A phenylalanine juts from a helix of POP5, the ribonuclease P/MRP protein subunit from Vairimorpha, and side chains from two helices of a 93-residue minibinder gather around its ring.

Target sequence: MTVRKYRYISFSYSLLEGKNVSLENSIISIIRDKVNENFGEHVLYRLQNLALLEYLHENNIFVIRVDRDICKFILFSLVSVGQINGMKVNFKILFVSGIYKKLLKRLRDSISKPENKNIC

Starting binder: GDEDFISDFIKRVIELFSNFIKSIMSTEFAISKKKKKKMEDATKEAEKMVAEAAKKAEDEEEAKEKVKEVAMEIADEMMKFFDEDDDDDDDDD

Predicted starting complex, target first:
Amino acid sequence: MTVRKYRYISFSYSLLEGKNVSLENSIISIIRDKVNENFGEHVLYRLQNLALLEYLHENNIFVIRVDRDICKFILFSLVSVGQINGMKVNFKILFVSGIYKKLLKRLRDSISKPENKNIC
Amino acid sequence: GDEDFISDFIKRVIELFSNFIKSIMSTEFAISKKKKKKMEDATKEAEKMVAEAAKKAEDEEEAKEKVKEVAMEIADEMMKFFDEDDDDDDDDD
């Protein structure tokens, strides 16, 4: 039985007033800062393989890759973010998978359904 | 009768935990209705564990640390579940 090295996380964000503000250039540092706040430097140093893989700007969805053993710290930290630069934010975890293609398929299927407009 | 109320910081900590659980439980669970029900029952039990641990804490910081510990244990179990599903389709045929 083989354990996957990575996890892929898709998540969306919502900002106060629903303004179309892109977090693309800041999302990785936002995650790193929150992980440091929640768990400290010994976990922060383990985020070497954290990477932004996709940004779906129309839906405010990011897909990131993380090491398997630190995925849980990322998930908790994302949900615990309440503000960015004084703006209230809500991050919502959509899908988590060890297989990138499987995550992308689930994400595309979810976006194509009309009743899933609250992803963002 | 309001002797067993939960303080404001305990409510915030429990809400953070509940939102975290709901977020990870919102991933695709078309696997079976029975597994979804079992997971929902497990999350309710974990919420009880968090509430009990928060009441034992001396302050909000200690309560947050206990919540993180429980959340990490549950996340580990959920990730193992997702890994088993993902592994099963790679190299069969």
């Amino acid at each position: 039985m083989t354990v996957r090295k990575y996890r892929y996380i898709s998540f969306s964000y919502s900002l106060l007033e629903g303004k179309n503000v892109s977090l693309e250039n800041s999302i990785i540092s936002i995650i790193r800062d929150k992980v440091n706040e929640n768990f400290g430097e010994h976990v922060l140093y383990r985020l070497q393989n954290l990477a932004l893989l996709e940004y779906l700007h129309e839906n405010n969805i990011f897909v990131i890759r993380v090491d398997r053993d630190i995925c849980k710290f990322i998930l908790f930290s994302l949900v615990s973010v309440g503000q960015i630069n004084g703006m209230k934010v809500n991050f919502k975890i959509l899908f988590v998978s060890g297989i990138y293609k499987k995550l992308l398929k689930r994400l595309r299927d979810s976006i194509s359904k009309p009743e899933n407009k609250n992803i963002c | 009768g309001d002797e067993d109320f939960i303080s404001d910081f305990i409510k915030r900590v429990i809400e953070l935990f509940s939102n975290f659980i709901k977020s990870i439980m919102s991933t695709e669970f078309a696997i079976s209705k029975k597994k979804k029900k079992k997971m929902e029952d497990a999350t309710k039990e974990a919420e009880k564990m968090v509430a009990e641990a928060a009441k034992k804490a001396e302050d909000e910081e200690e309560a947050k640390e206990k919540v993180k510990e429980v959340a990490m244990e549950i996340a580990d179990e959920m990730m193992k579940f997702f890994d088993e599903d993902d592994d099963d389709d790679d190299d069969d045929d």

That phenylalanine is target F76, part of a nonpolar patch with F39, F73, L75 and V79. Binder helix 3 crosses the patch and ends in aspartates that meet target R4, R7, R68 and K102, while helix 1 and the following loop reach the target strand around I93. All structures and outcomes here are computed rather than measured, with each change in binding reflecting how a structure prediction rates that variant's interface. Every candidate edits the running best, which at first is the starting binder.

The candidate T27→Q/K68→R is expected to hurt. Binder Q27 keeps target F95 but gives up L94, and R68 keeps the hydrogen bond to the backbone of target N38 but leaves F76. The binder also shifts, pulling its F20 off target F76 and V79. Thinner coverage of the nonpolar patch is a plausible cause.

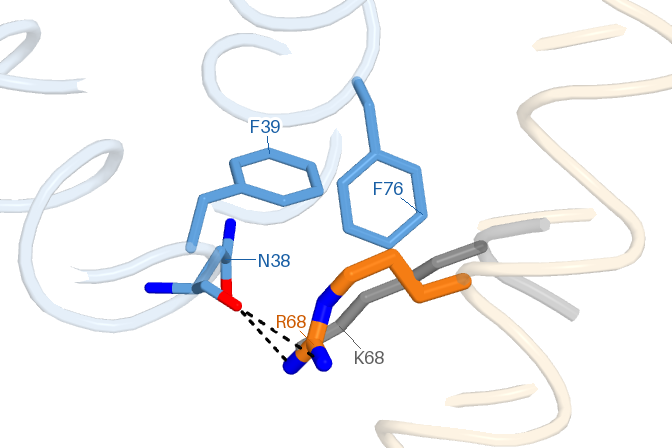
K68→R beside target N38, F39 and F76, with the old side chain gray, the new one orange and target residues blue. Dashes in these pictures mark polar contacts in a single prediction; the discussion ignores those that don't recur across predictions.

With D76→P/M79→Q, predicted binding is greatly reduced, and the binder can no longer be placed with confidence. Binder D76 had a salt bridge to target K72, and M79 lay against target R7 and C71. Proline removes the charge and tends to break helices, while glutamine makes a nonpolar contact polar. Either could unseat helix 3.

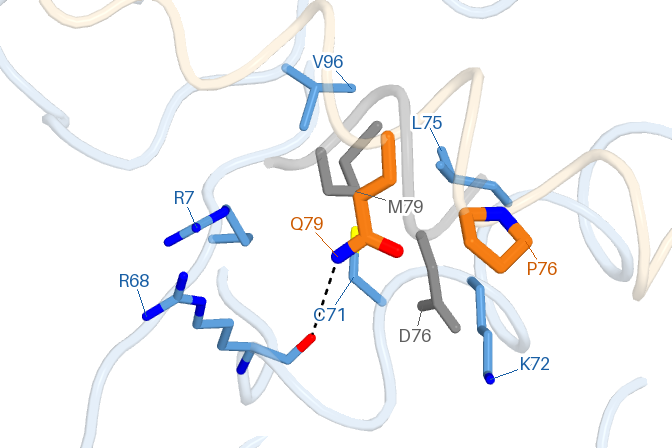
D76→P and M79→Q, with target R7, R68, C71 and K72.

On helix 1, N19→M/S23→L reduces predicted binding. Both larger side chains find partners: M19 settles on target V79, and L23 extends from target I93 to F95 and V96. But the binder moves, its K68 losing packing against target N38 and F76, and its D86 against I99. The local gains may come at the expense of helix 3.

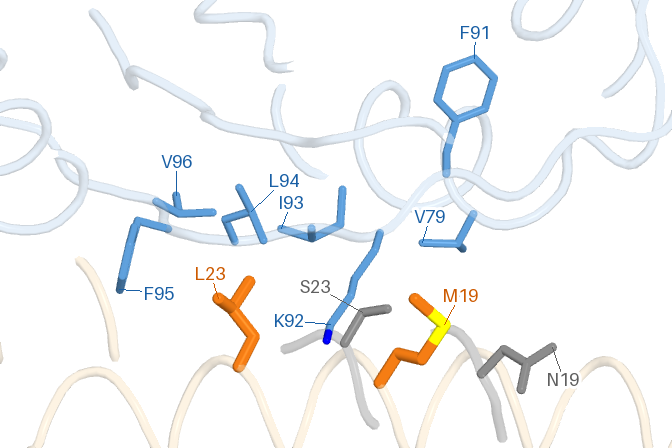
N19→M and S23→L near target V79, I93, F95 and V96, with the old binder laid onto the new pose.

The edits T27→Q/K64→F/A71→F are expected to help, and this candidate becomes the running best. Binder F64 reaches target F76, where lysine had no lasting contact, and F71 covers target L75 as well as F76. Q27 trades packing on target L94 for R106. As the pose adjusts, binder L16 and F20 leave F76. The new rings plausibly take over burying it, though no edit is tested alone.

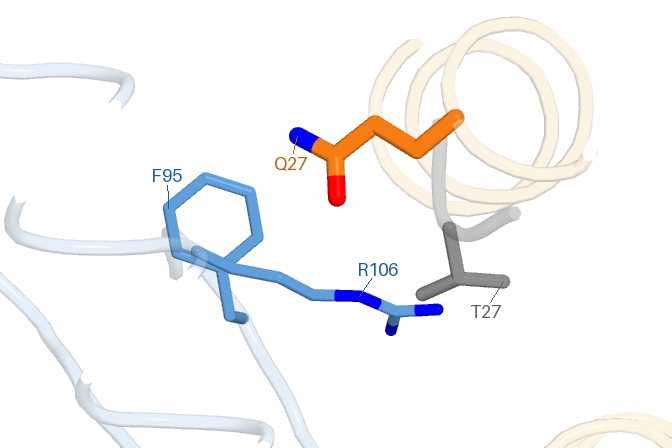
T27→Q with target F95 and R106, the old binder superimposed on the new pose.

Predicted binding improves with L16→A/D87→A, and both edits are carried forward. Binder A16 still touches target V79 but no longer I93, and A87 forfeits a salt bridge to target R4. The binder resettles, its S23 gaining a hydrogen bond to the I93 backbone while its F9 and R12 lose contacts. A smaller side chain may let helix 1 sit more comfortably, but the contacts offer no clear explanation.

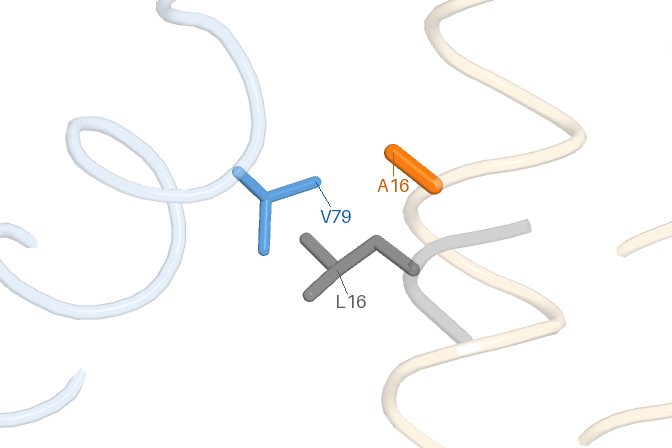
L16→A beside target V79, with the old binder laid onto the new pose.

M72→L/D86→E leaves predicted binding essentially unchanged, so the running best stays. Binder L72 holds target F39, K72 and F73 but falls short of F76. E86 loses the salt bridge to target K102, yet preserves the hydrogen bonds to S97 and the G98 backbone and the packing on I99. Enough of each residue's role seems to survive.

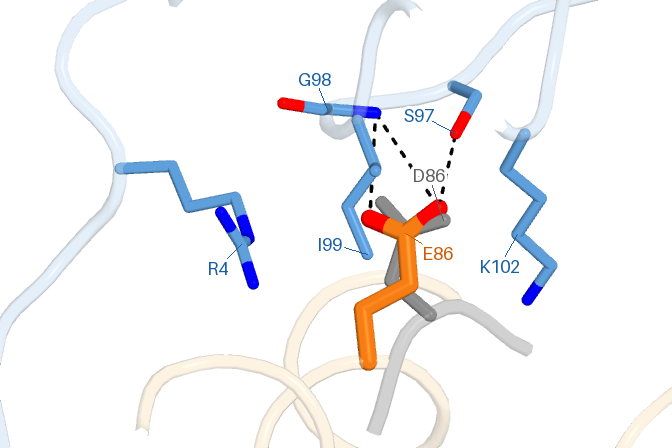
D86→E among target S97, G98, I99 and K102.

F64→I/K68→Y/D76→Y is expected to hurt badly, and no reliable bound arrangement emerges. The edits remove a ring resting on target N38 and F76, a lysine bonded to the N38 backbone, and the acid paired with target K72. Helix 3 probably cannot absorb all those losses while making room for two tyrosines.

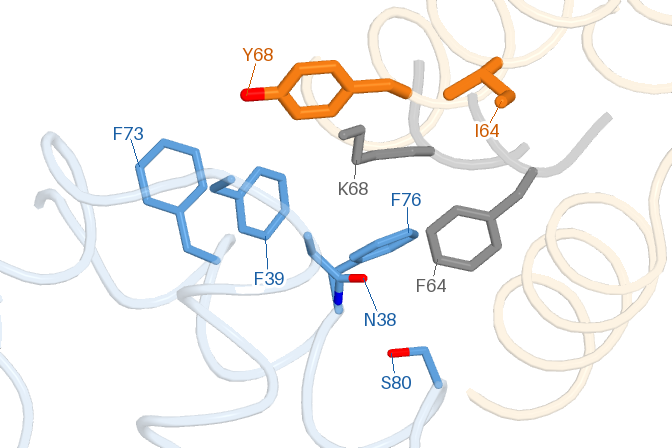
F64→I and K68→Y, with target N38, F39, F73 and F76.

Predicted binding is reduced by E61→K/F64→R/M72→L. Binder position 61 has no lasting contact either way, and L72 again lets go of target F76. R64 loses the phenylalanine's contacts with target N38 and F76. Since L72 was tolerated earlier, the likelier cause is swapping a ring for a charge beside the nonpolar patch.

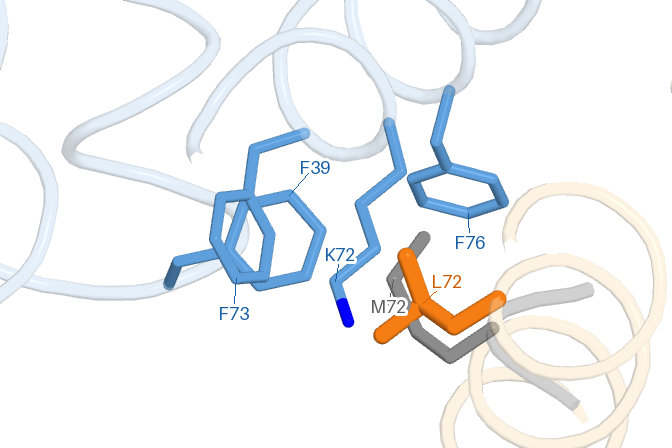
M72→L against target F39, K72, F73 and F76.

The pair I24→L/D85→Y is expected to hurt. Binder I24 only grazed target I93, so little is lost directly there. D85, however, formed salt bridges with target K102 and R106, and its backbone bonded to K102. Tyrosine keeps none of this and the pose shifts, which suggests that these basic residues favor an acidic partner.

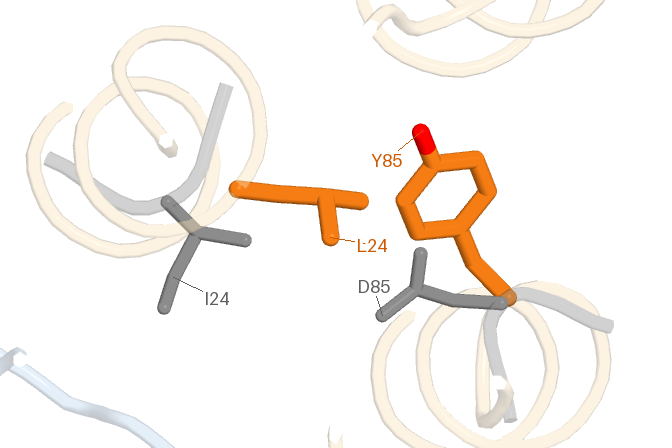
I24→L and D85→Y, the old binder laid onto the new pose, with no target residue near enough to draw.

For F20→W/F71→L/D86→S, predicted binding is sharply reduced. In the altered pose, binder W20 loses target V79 and I93 despite its larger ring, and L71 keeps target F76 but exchanges L75 for F39. Short, neutral S86 abandons the whole network with target S97, G98, I99 and K102. Damage at separate parts of the interface may explain the size of the drop.

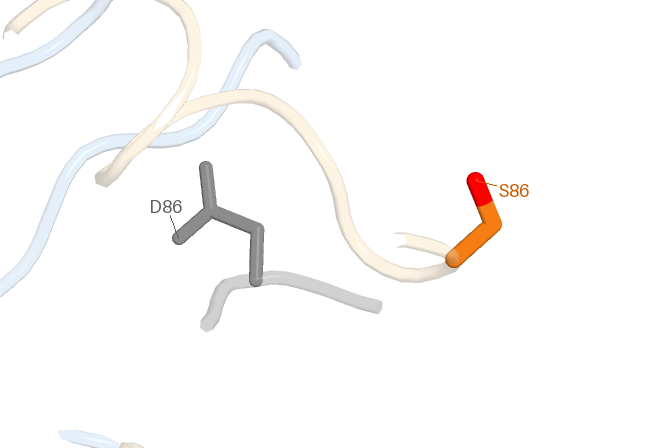
D86→S, the old binder superimposed on the new pose, with no target residue close enough to show.

With M72→L/A75→L/D90→E, predicted binding is improved, giving a new running best. Binder A75 scarcely reached target K72, whereas leucine there lies against target K72, L75 and F76. Binder L72 releases F76 as before, and E90 loses a salt bridge to target R4. Elsewhere, binder F17 gains target V79 and binder V67 gains F76. Filling the space over the patch from position 75 is the most natural reading, though that edit is not isolated.

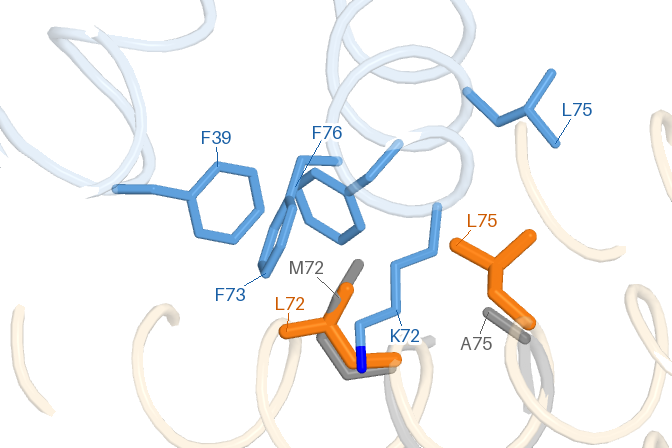
M72→L and A75→L, with target F39, K72, F73, L75 and F76.

E28→R/L75→I/E90→D reduces predicted binding, and the contacts do little to explain why. Binder I75 touches the same residues as leucine, D90 recovers target R4, and position 28 still only brushes target R106. The backbone of binder M79 does lose its bond to target R7. Isoleucine's poorer fit to a helix, or repulsion between R28 and R106, could contribute.

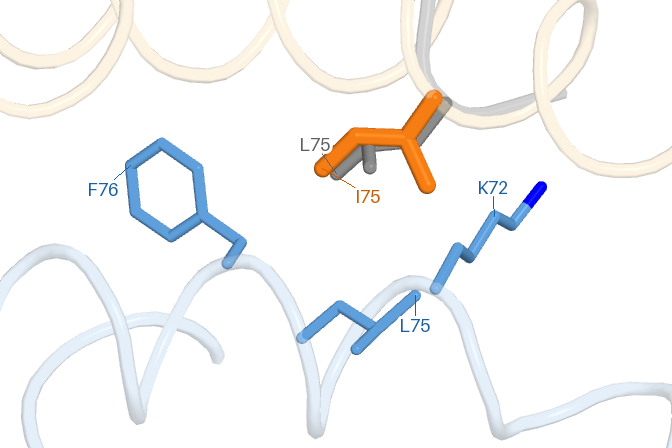
L75→I facing target K72, L75 and F76.

The candidate M39→A/D86→E is expected to hurt a great deal. Here binder E86 leaves target S97, G98, I99 and K102 and merely skims R68. The pose shifts, and binder M79 comes off target R7. Position 39, on binder helix 2, has no stable target contact, so any effect of alanine is presumably indirect, perhaps through the binder's own fold.

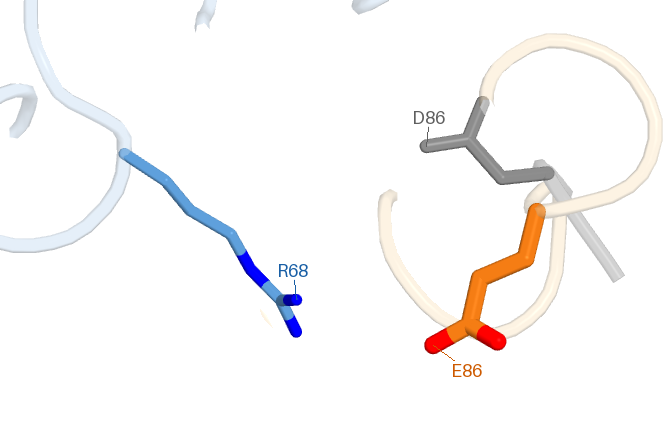
D86→E near target R68, with the old binder laid onto the new pose.

Predicted binding is also greatly reduced by F17→A/D76→E/D86→E. Binder A17 cannot reach target F76 and V79 as the ring did, while E76 maintains the salt bridge to target K72. E86 keeps the bond to the target G98 backbone but pairs with R7 in place of K102, losing I99 and the hydrogen bond to S97. The uncovered patch and rearranged polar network may add up.

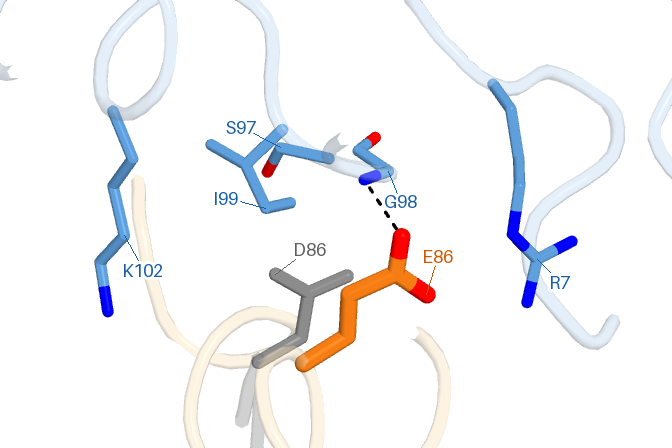
D86→E with target R7, S97, G98, I99 and K102.

R12→N/D86→E is expected to hurt. Neither residue at binder position 12 holds on to the target, which points toward position 86. Glutamate turns to target R7 and R68, giving up S97, I99 and K102. Its extra methylene apparently lets the charge stray from where aspartate fits, and the new salt bridges do not seem to compensate.

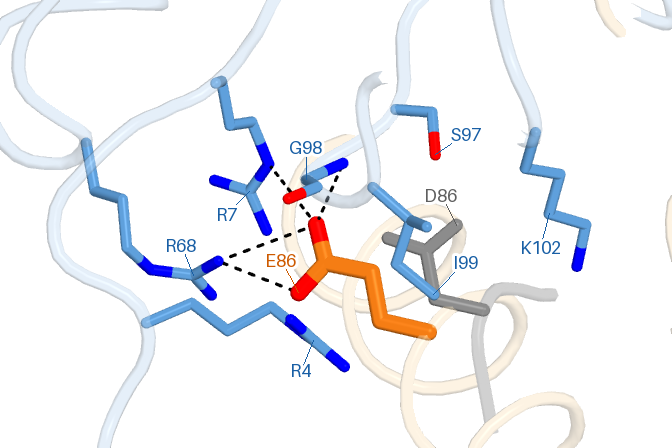
D86→E amid target R4, R7, R68, S97 and K102.

With A30→M/D86→E/D89→E, predicted binding is reduced. Binder M30 stays out of the interface, and E86 again turns to target R7 and R68. E89 picks up target I99 and K102, but the hydrogen bond to S97 is not replaced. That bond may matter, since the candidate that tolerated E86 retained it.

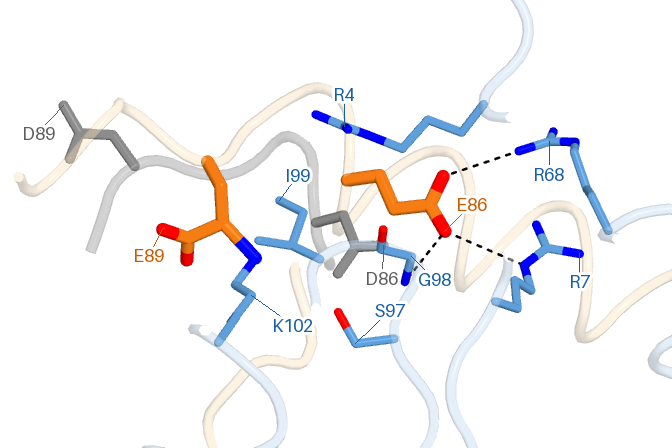
D86→E and D89→E, with target R7, R68, S97, I99 and K102.

I31→M/K68→R/M79→L is expected to hurt. Binder position 31 has no firm contact before or after. L79 adds packing on target K72 and L75 but loses the backbone hydrogen bond to R7. Binder R68 still bonds to target N38 without packing against it, and binder V67 leaves target F76. These small losses may outweigh the added nonpolar contact.

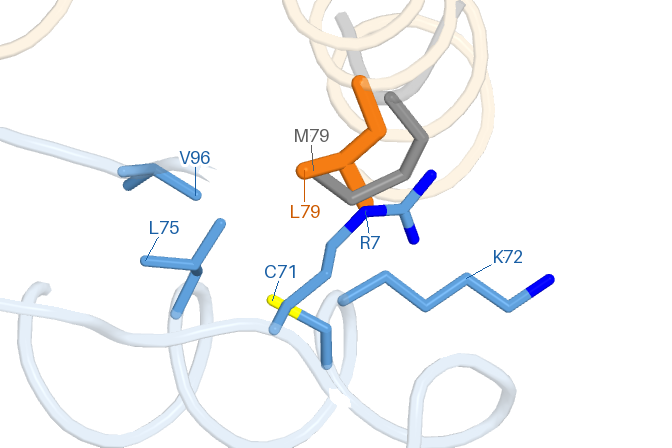
M79→L beside target R7, C71, K72 and L75.

F20→V/E28→K/D83→P reduces predicted binding severely. Binder V20 loses the ring's hold on target V79 and I93, and K28 has no lasting partner. P83 gives up salt bridges to target R7 and R68 and may distort helix 3. The binder shifts, and its Q27 detaches from target L94 and F95, so the harm probably spreads beyond the edited sites.

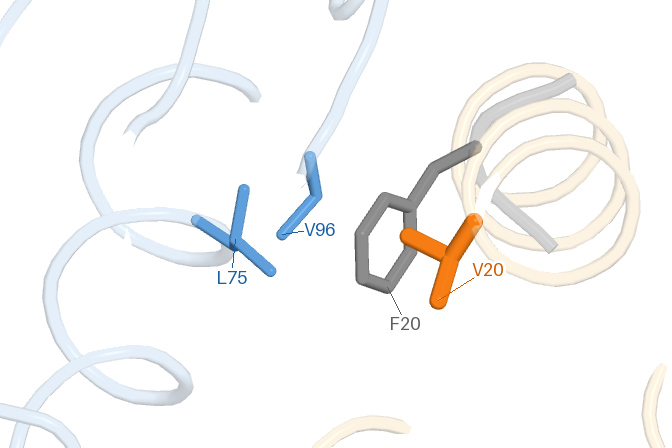
F20→V near target L75 and V96, the old binder superimposed on the new pose.

The combination F64→R/D86→T is expected to hurt heavily. Binder R64 again fails to hold target N38 and F76. T86 only rests against target G98, without aspartate's hydrogen bonds or salt bridge, and binder M79 loses its bond to target R7. Helix 3 appears to be loosened at both ends of its contact surface.

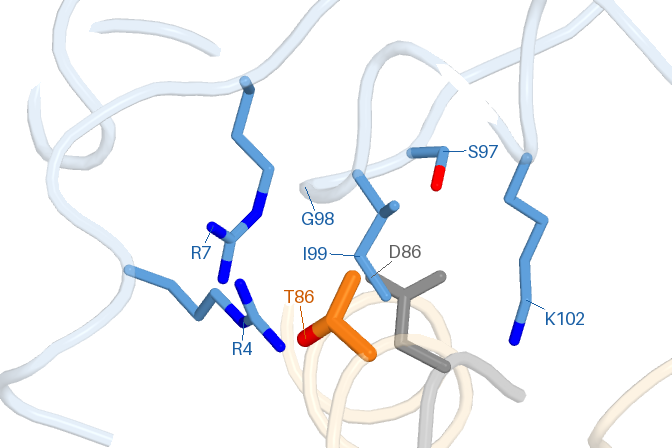
D86→T with target S97, G98, I99 and K102.

The best design overall is the one produced by M72→L/A75→L/D90→E, which also inherits T27→Q/K64→F/A71→F and L16→A/D87→A. Its predicted binding is greatly improved over the start, and its interface is modelled with confidence.

Final binder: GDEDFISDFIKRVIEAFSNFIKSIMSQEFAISKKKKKKMEDATKEAEKMVAEAAKKAEDEEEAFEKVKEVFLEILDEMMKFFDEDDADDEDDD

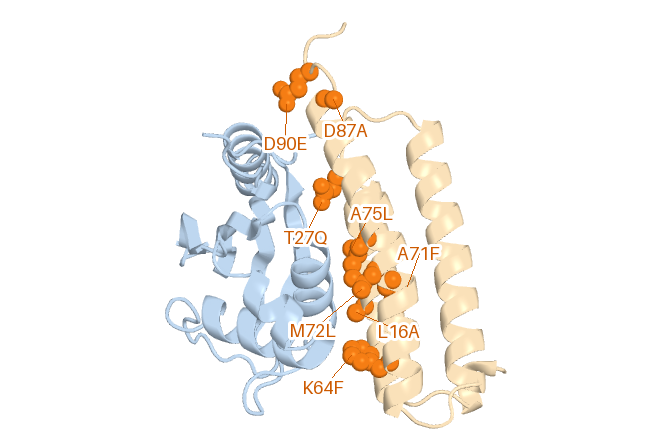
The whole final complex, with the target pale blue, the binder pale orange and side chains that differ from the start as orange spheres.

The predictions favor a binder that surrounds target F76 and its neighbors with large nonpolar side chains. On helix 3, that means phenylalanine at 64 and 71 and leucine at 75, with leucine or methionine at 72. From helix 1, binder F17 and F20 extend the cover over target V79 and I93, while position 16 can be small. Binder K68 and Q27 hydrogen bond to the target backbone at N38 and L94, and binder M79 lies against target R7 and C71.

They also favor well-placed acids: binder D76 for target K72, D83 for R7 and R68, D85 for K102 and R106, and D86 for S97, G98 and K102. The salt bridges from binder positions 87 and 90 to target R4 appear dispensable. Because the edits come in groups, the cautions are inferences: avoid proline in helix 3, arginine at 64 or 68, replacing the phenylalanines at 17 or 20, and neutral residues at 85 or 86. Even glutamate at 86 appears in no candidate with improved predicted binding, so reach seems to matter there along with charge.